Minibinder edits against a Paenibacillus Knr4/Smi1-like domain-containing protein

Target sequence: MSFVMESGLAPAAITALEEQTQRILPVGYKRFLSQYNGFYVASPFYCNVPFDKVDNGDIDMTCLFGYEVDNKNHDLLALNHEFLDEISHVDNALIVGADAGDNFYVVICSEHTPYVYYWDRTHLHAYDDKLHYDIAEQDECGHLYLVAMDFITFLNRVIELLNEQDANLPYLK

Starting binder, 82 residues: MSPLRKRVLMYKAQRAINLVSPTYDEETGKLPPAENVLEELAIRVLPGKSEKVKKMAEEIMKEFNLTPEEFFRVAKEVLDRF

Co-folded model of the target and the binder:
Amino acid sequence: MSFVMESGLAPAAITALEEQTQRILPVGYKRFLSQYNGFYVASPFYCNVPFDKVDNGDIDMTCLFGYEVDNKNHDLLALNHEFLDEISHVDNALIVGADAGDNFYVVICSEHTPYVYYWDRTHLHAYDDKLHYDIAEQDECGHLYLVAMDFITFLNRVIELLNEQDANLPYLK
Amino acid sequence: MSPLRKRVLMYKAQRAINLVSPTYDEETGKLPPAENVLEELAIRVLPGKSEKVKKMAEEIMKEFNLTPEEFFRVAKEVLDRF
């Protein structure tokens, strides 16, 4: 298997994460963390997520972060400590994943609107059709684009794309 | 190189690496071994192998003023990051 997946978090670890982030995590995102404490796509697999809000027609997903993992490039608290302040205009945001260009996937920690956004920190899509972004940037940090209405919907799309490459991954319910 | 330009370079290099997947190579139908991804990328940049991968690599090298050696070092950096 060309995937690296950590064992899922116990409930106490998820509670500790909520305390450390001062957020109530969406149910779908907690379900992910219970199953996998981090998830990354290793070559030769790849994940180009079809996305019609950008002229290129897709975006890349490489990594979903985990709690207290050894690789700092995959560590949820480390990435949020470094970058979350750049999107202080986005209430209840949590950075949960990345591509190779340090574009990030962001979950809104809201029970009613647990949306997933793509945060374009390369500005490659700023001059596409600008009216397609959903949250305007602050201080040129990069616009945010709605990807999914909840994390499980997003994750199962990723799993579907990887299973088309014969990854044989279970969907999360 | 500015941090912004580096992010763009890493992103575009990742996109080129993705194109060496067997899902873009109708003739082999195989997944390349992970340790051979850089070798496969080098082969596909050569004339007559894969026009899409070659074109993308040439555009990256032109935009960032890279030699082929420098481009492949970036590709290795992308692969090593994760």

The site spans strands and loops of the target. The binder's first helix runs from the target's Thr122 and Leu124, past Asp99 to Asp102, to Asp58, Asn48, Asp60 and Tyr46. A binder loop rests on the target's Pro44, and the binder's C-terminus lies by the target's Ala100. All structures and binding changes here are computed, and none is confirmed by measurement. Each mutant is built on and compared with the reference, the best design up to that point.

The first mutant is V37Y/R81M. Val37 rests on the target's Ser43, while Arg81 pairs with the target's Asp102 and hydrogen-bonds to Asn73 and Ala100. It is likely a far poorer binder than the reference. No reliable pose emerges, so the cause is uncertain: methionine cannot keep the salt bridge, and tyrosine may be too bulky.

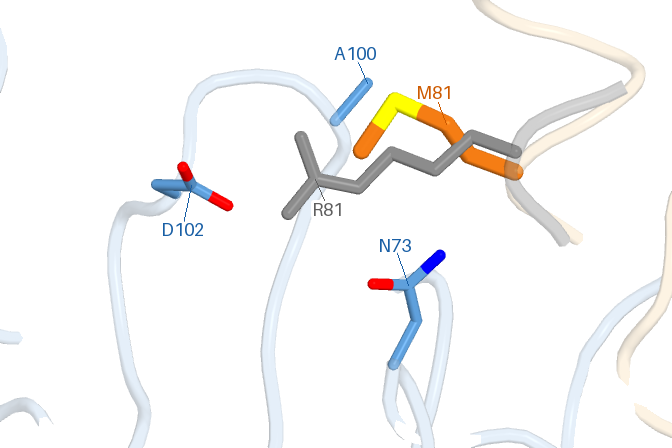
R81M overlaid on the earlier pose near the target's Asn73, Ala100 and Asp102, with the old side chain gray, the new one orange and target residues blue. Dashes in these pictures mark polar contacts in a single prediction; only those that persist from model to model count as bonds in the text.

Q14K changes a first-helix glutamine that lies against the target's Ala100. The predicted outcome is a loss. Lys14 keeps that contact and forms a salt bridge with the target's Asp60, but the binder's Arg7 and Lys12 leave the target's Arg121 and Leu124. Those losses may outweigh the new pair.

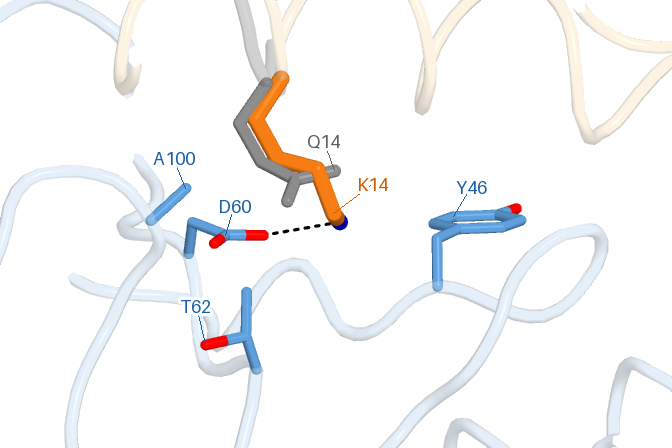
Q14K with the target's Tyr46, Asp60, Thr62 and Ala100.

D25L replaces an aspartate at the end of the first helix that has no stable contact with the target. The model says it strengthens the interface. Leu25 has no stable contact either, so contacts do not explain the gain, though shedding a negative charge may suit this acidic target. D25L enters the reference.

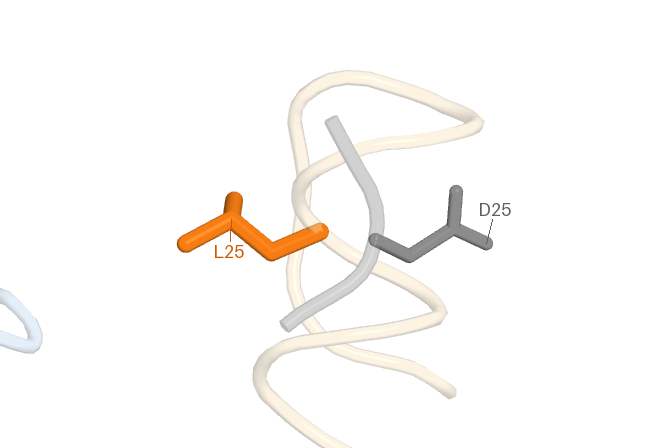
D25L, with the old binder overlaid on the new pose and no target residue close enough to draw.

R15Q/P33I changes Arg15, which pairs with the target's Asp58, and Pro33, a loop residue with no lasting target contact. Predicted affinity falls sharply. Gln15 trades the salt bridge for a hydrogen bond to the target's Asn48, and Ile33 finds no partner. The binder's Leu31 comes off the target's Pro44 and Phe45, suggesting that the proline may have held the loop in shape, although the edits cannot be separated.

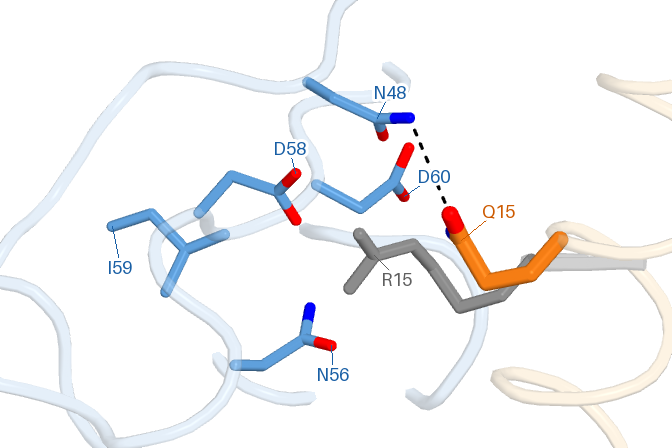
R15Q with the target's Asn48, Asn56, Asp58, Ile59 and Asp60.

R15D/L31Q/R81G removes the arginines paired with the target's Asp58 and Asp102, along with the leucine on its Pro44 and Phe45. This is likely a much poorer binder than the reference. The model cannot place it with confidence. An aspartate facing acidic residues, a polar group on a hydrophobic patch and a helix-loosening glycine could each contribute.

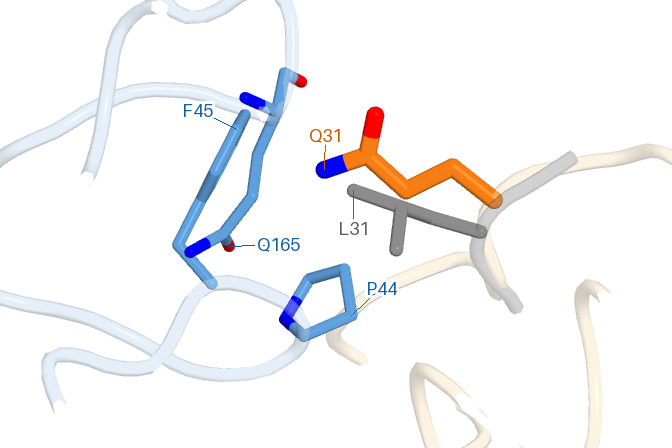
L31Q overlaid on the earlier pose near the target's Pro44, Phe45 and Gln165.

In L4F/Y11H/V78F, the old Leu4 sits on the target's Thr122, Tyr11 covers Asp60, Asp99 and Leu124, and Val78 grazes Ala100. The computed outcome is a large loss. There is no dependable pose to interpret, but histidine offers less surface than tyrosine, and the phenylalanines may crowd the interface.

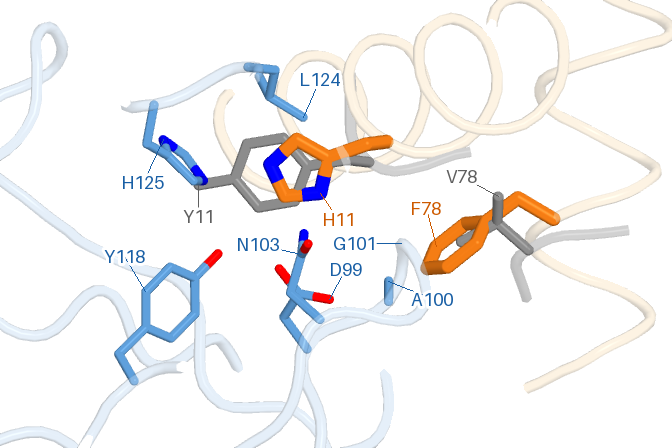
Y11H and V78F with the target's Asp99, Ala100, Gly101, Asn103, Tyr118 and Leu124.

R15M/P22K edits the arginine paired with the target's Asp58 and a first-helix proline touching its Tyr46. The model predicts a stronger interface. Met15 lies against the target's Asp60, Lys22 keeps the Tyr46 contact, and the binder's Gln14 and Phe82 reach the target's Thr62 and Ala42. The Asp58 salt bridge thus appears dispensable. Methionine's packing or a more regular helix without proline could be responsible, and both edits are carried forward.

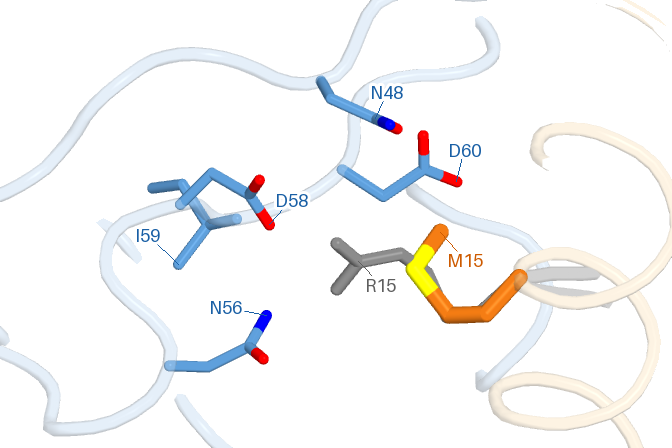
R15M with the target's Asn48, Asn56, Asp58, Ile59 and Asp60.

R5K/Q14K/I43L changes Gln14, now against the target's Thr62 and Ala100, plus two residues without regular target contacts. It lowers predicted affinity. Lys14 again pairs with the target's Asp60, while Lys5 and Leu43 stay unengaged. The binder's Phe82 shifts from the target's Tyr40 and Ala42 to Ala100, and Arg81 leaves Ala100. This rearrangement may matter, but no single edit can be blamed.

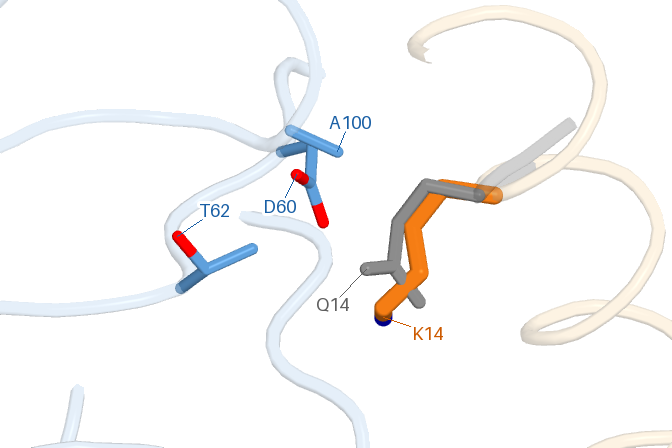
Q14K with the target's Asp60, Thr62 and Ala100.

R7A/Y11F/S21A alters three first-helix contacts. Arg7 touches the target's Gly101 and Arg121, Tyr11 covers Asp60, Asp99 and Leu124, and Ser21 hydrogen-bonds to the Pro44 backbone. The mutant is likely a poorer binder than the reference. Phe11 and Ala21 preserve the packing, and Ala7 touches the target's Asp102. However, the hydrogen bonds from positions 7 and 21 vanish, as do those from the binder's Asn18, so packing alone seems insufficient.

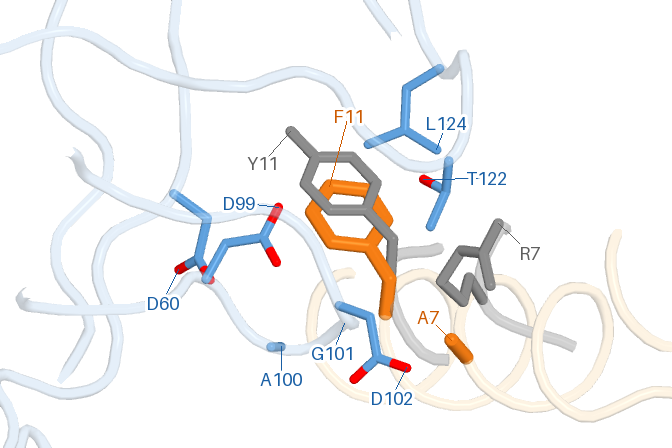
Y11F and R7A with the target's Asp60, Asp99, Ala100, Gly101, Asp102, Thr122 and Leu124.

L4E replaces the leucine against the target's Thr122 and His123. The predicted outcome is a wash. Glu4 keeps both contacts and hydrogen-bonds to His123, which may just offset the cost of placing a charge there. The reference keeps leucine.

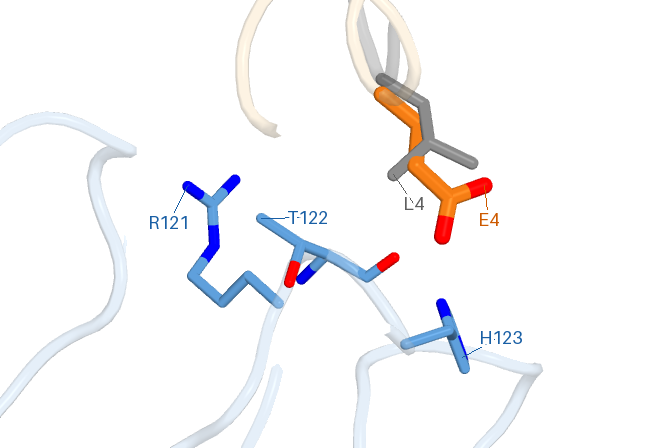
L4E with the target's Arg121, Thr122 and His123.

Q14R/N18Q/L31R changes Gln14 on the target's Thr62 and Ala100, Asn18, which hydrogen-bonds to Asn48 and Asp60, and Leu31 on Pro44 and Phe45. The model says the interface weakens greatly. Gln18 keeps those hydrogen bonds, and Arg14 and Arg31 reach the target backbone at Val41 and Gln165. Yet the binder's Val37, Arg81 and Phe82 lose packing contacts, so the longer side chains may disturb the fit.

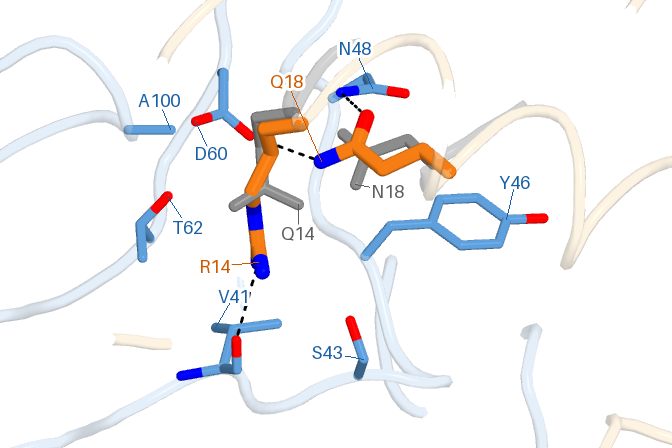
Q14R and N18Q with the target's Val41, Ser43, Tyr46, Asn48, Asp60, Thr62 and Ala100.

L4E/T28N edits Leu4, on the target's Thr122 and His123, together with Thr28, which has no stable target contact. Computed affinity drops. Glu4 hydrogen-bonds to His123 but no longer packs against it, and Asn28 finds no partner. Since L4E alone is neutral, T28N is the likely cause, perhaps through the binder's local shape.

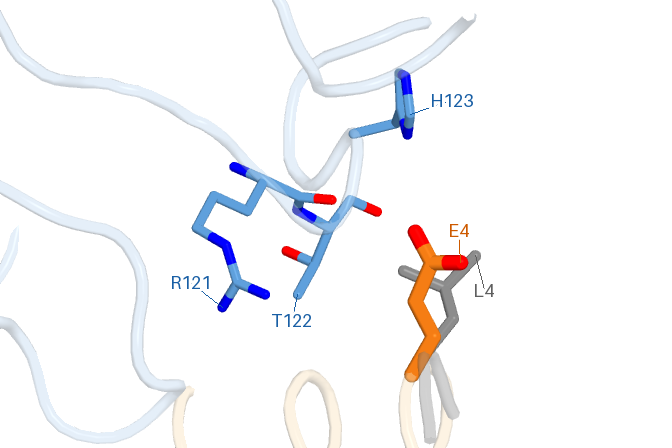
L4E with the target's Arg121, Thr122 and His123.

In L31F/A34P/R81Y, the old Leu31 rests on the target's Pro44 and Phe45, Ala34 brushes Ser43 and Pro44, and Arg81 touches Ala100 and pairs with Asp102. The mutant is likely far poorer at binding than the reference. Phe31 spreads onto the target's Tyr46 and Gln165, Pro34 meets Pro44, and Tyr81 hydrogen-bonds to Asp102. The lost salt bridge may outweigh these additions, as may the binder's Tyr11 and Gln14 leaving the target's Asp60 and Thr62.

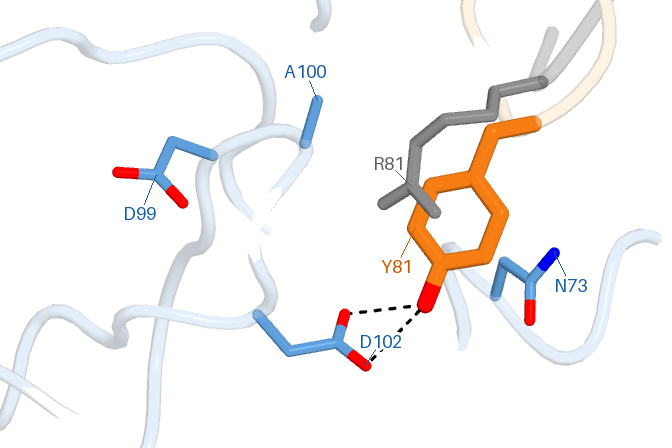
R81Y with the target's Asn73, Asp99, Ala100 and Asp102.

Y11F/Q14Y changes neighbors on the first helix, Tyr11 over the target's Asp60, Asp99 and Leu124, and Gln14 on Thr62 and Ala100. The predicted outcome is a large loss. Both new rings contact the target's Asp60 and Ala100, but the binder's Leu4, Met15 and Asn18 lose their links to the target's Thr122, Asp60 and Asn48. A bulky ring at position 14 may unseat the helix.

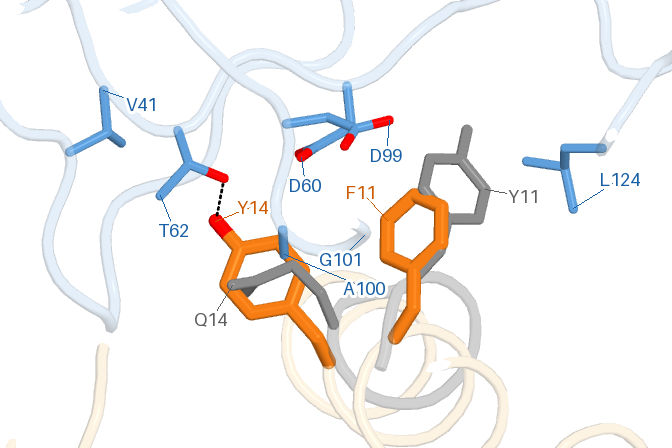
Y11F and Q14Y with the target's Val41, Asp60, Thr62, Asp99, Ala100, Gly101 and Leu124.

Q14K/T23E/K55E changes Gln14, on the target's Thr62 and Ala100, and two helical residues without lasting target contacts. The model says the interface strengthens. Lys14 pairs with the target's Asp60, the binder's Tyr11 and Phe82 hydrogen-bond to the target backbone at Asp60 and Ser43, and Leu25 reaches the target's Gln165. The same salt bridge appears in both losing Q14K mutants, so it cannot explain the gain alone. Glu23 and Glu55 stay unengaged and may act through the binder's fold or charge balance. All three edits enter the reference.

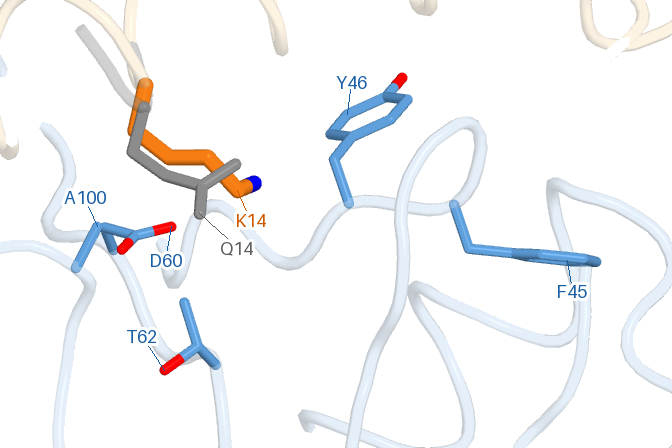
Q14K with the target's Phe45, Tyr46, Asp60, Thr62 and Ala100.

R7Y/K14R/L79K replaces Arg7 and Lys14, now paired with the target's Asp102 and Asp60, and Leu79, which skims its Ser43. It lowers predicted affinity. Tyr7 lies along the target's Gly101, Asp102, Arg121 and Thr122, Arg14 turns to the backbone of Val41 and Phe45, and Lys79 remains marginal. Giving up both salt bridges is a plausible cause.

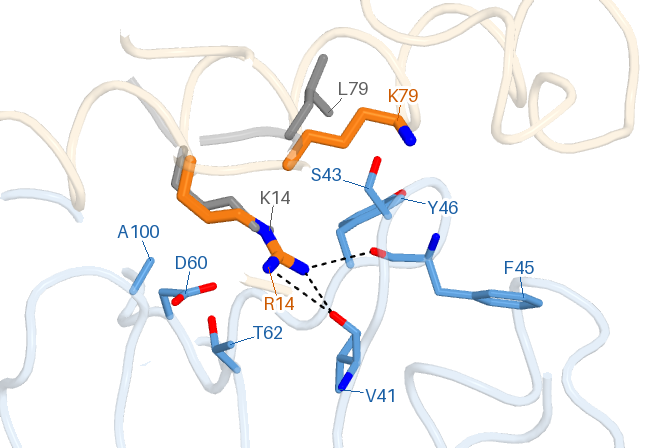
K14R and L79K with the target's Val41, Ser43, Phe45, Tyr46, Asp60, Thr62 and Ala100.

L4Y/N18V/L31M changes Leu4 on the target's Thr122, Asn18, bonded to Asn48 and Asp60, and Leu31 on Pro44, Phe45 and Gln165. It is likely a poorer binder than the reference. Tyr4 hydrogen-bonds to the target's Thr122 and His123, and Met31 extends to Tyr46. Val18 still touches the target's Tyr46 but cannot make asparagine's hydrogen bonds, which may be the main cost.

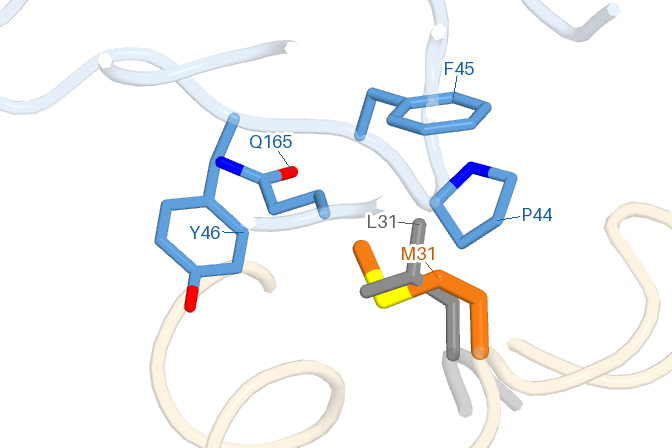
L31M with the target's Pro44, Phe45, Tyr46 and Gln165.

The best design overall carries Q14K/R15M/P22K/T23E/D25L/K55E. It is predicted to bind far better than the starting binder, with a confidently modelled interface.

Final binder: MSPLRKRVLMYKAKMAINLVSKEYLEETGKLPPAENVLEELAIRVLPGKSEKVKEMAEEIMKEFNLTPEEFFRVAKEVLDRF

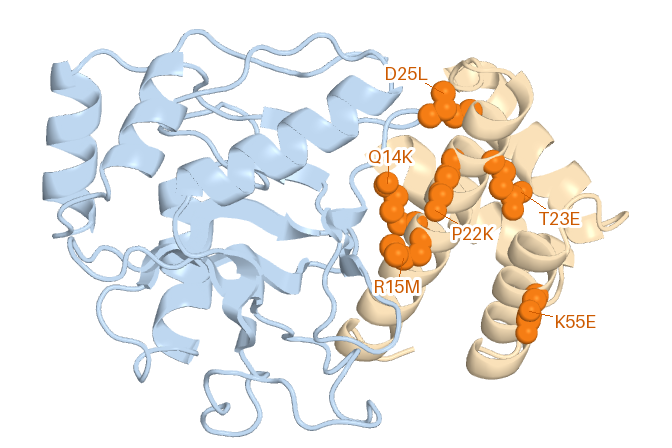
The final complex, with the target pale blue, the binder pale orange and side chains that differ from the start as orange spheres.

The predictions favor a binder whose first helix carries the interface and surrounds the target's Asp60. That means tyrosine at position 11 for packing and a backbone hydrogen bond, methionine at 15 for packing, and asparagine at 18 to bond with the target's Asn48 and Asp60. Lysine at 14 supplies a salt bridge, but is favored only alongside Glu23 and Glu55. On the flanks, the binder's Arg7 pairs with the target's Asp102, Ser21 bonds to the Pro44 backbone, Lys22 lies on Tyr46 and Phe82 rests on Thr62 and Ala100. Leucine suits position 31, over the target's Pro44 and Phe45, and position 25, near its Gln165. Position 4 accepts leucine or glutamate.

The predictions disfavor arginine or tyrosine at 14, stripping the helix of its hydrogen-bonding groups, and replacing Leu31, Pro33 or Arg81, although Arg81 is not among the final design's contacts. These warnings all come from combined edits, so they are tentative for any one position. Added contacts often come with losses elsewhere, and edits that make no direct contact can move predicted binding in either direction.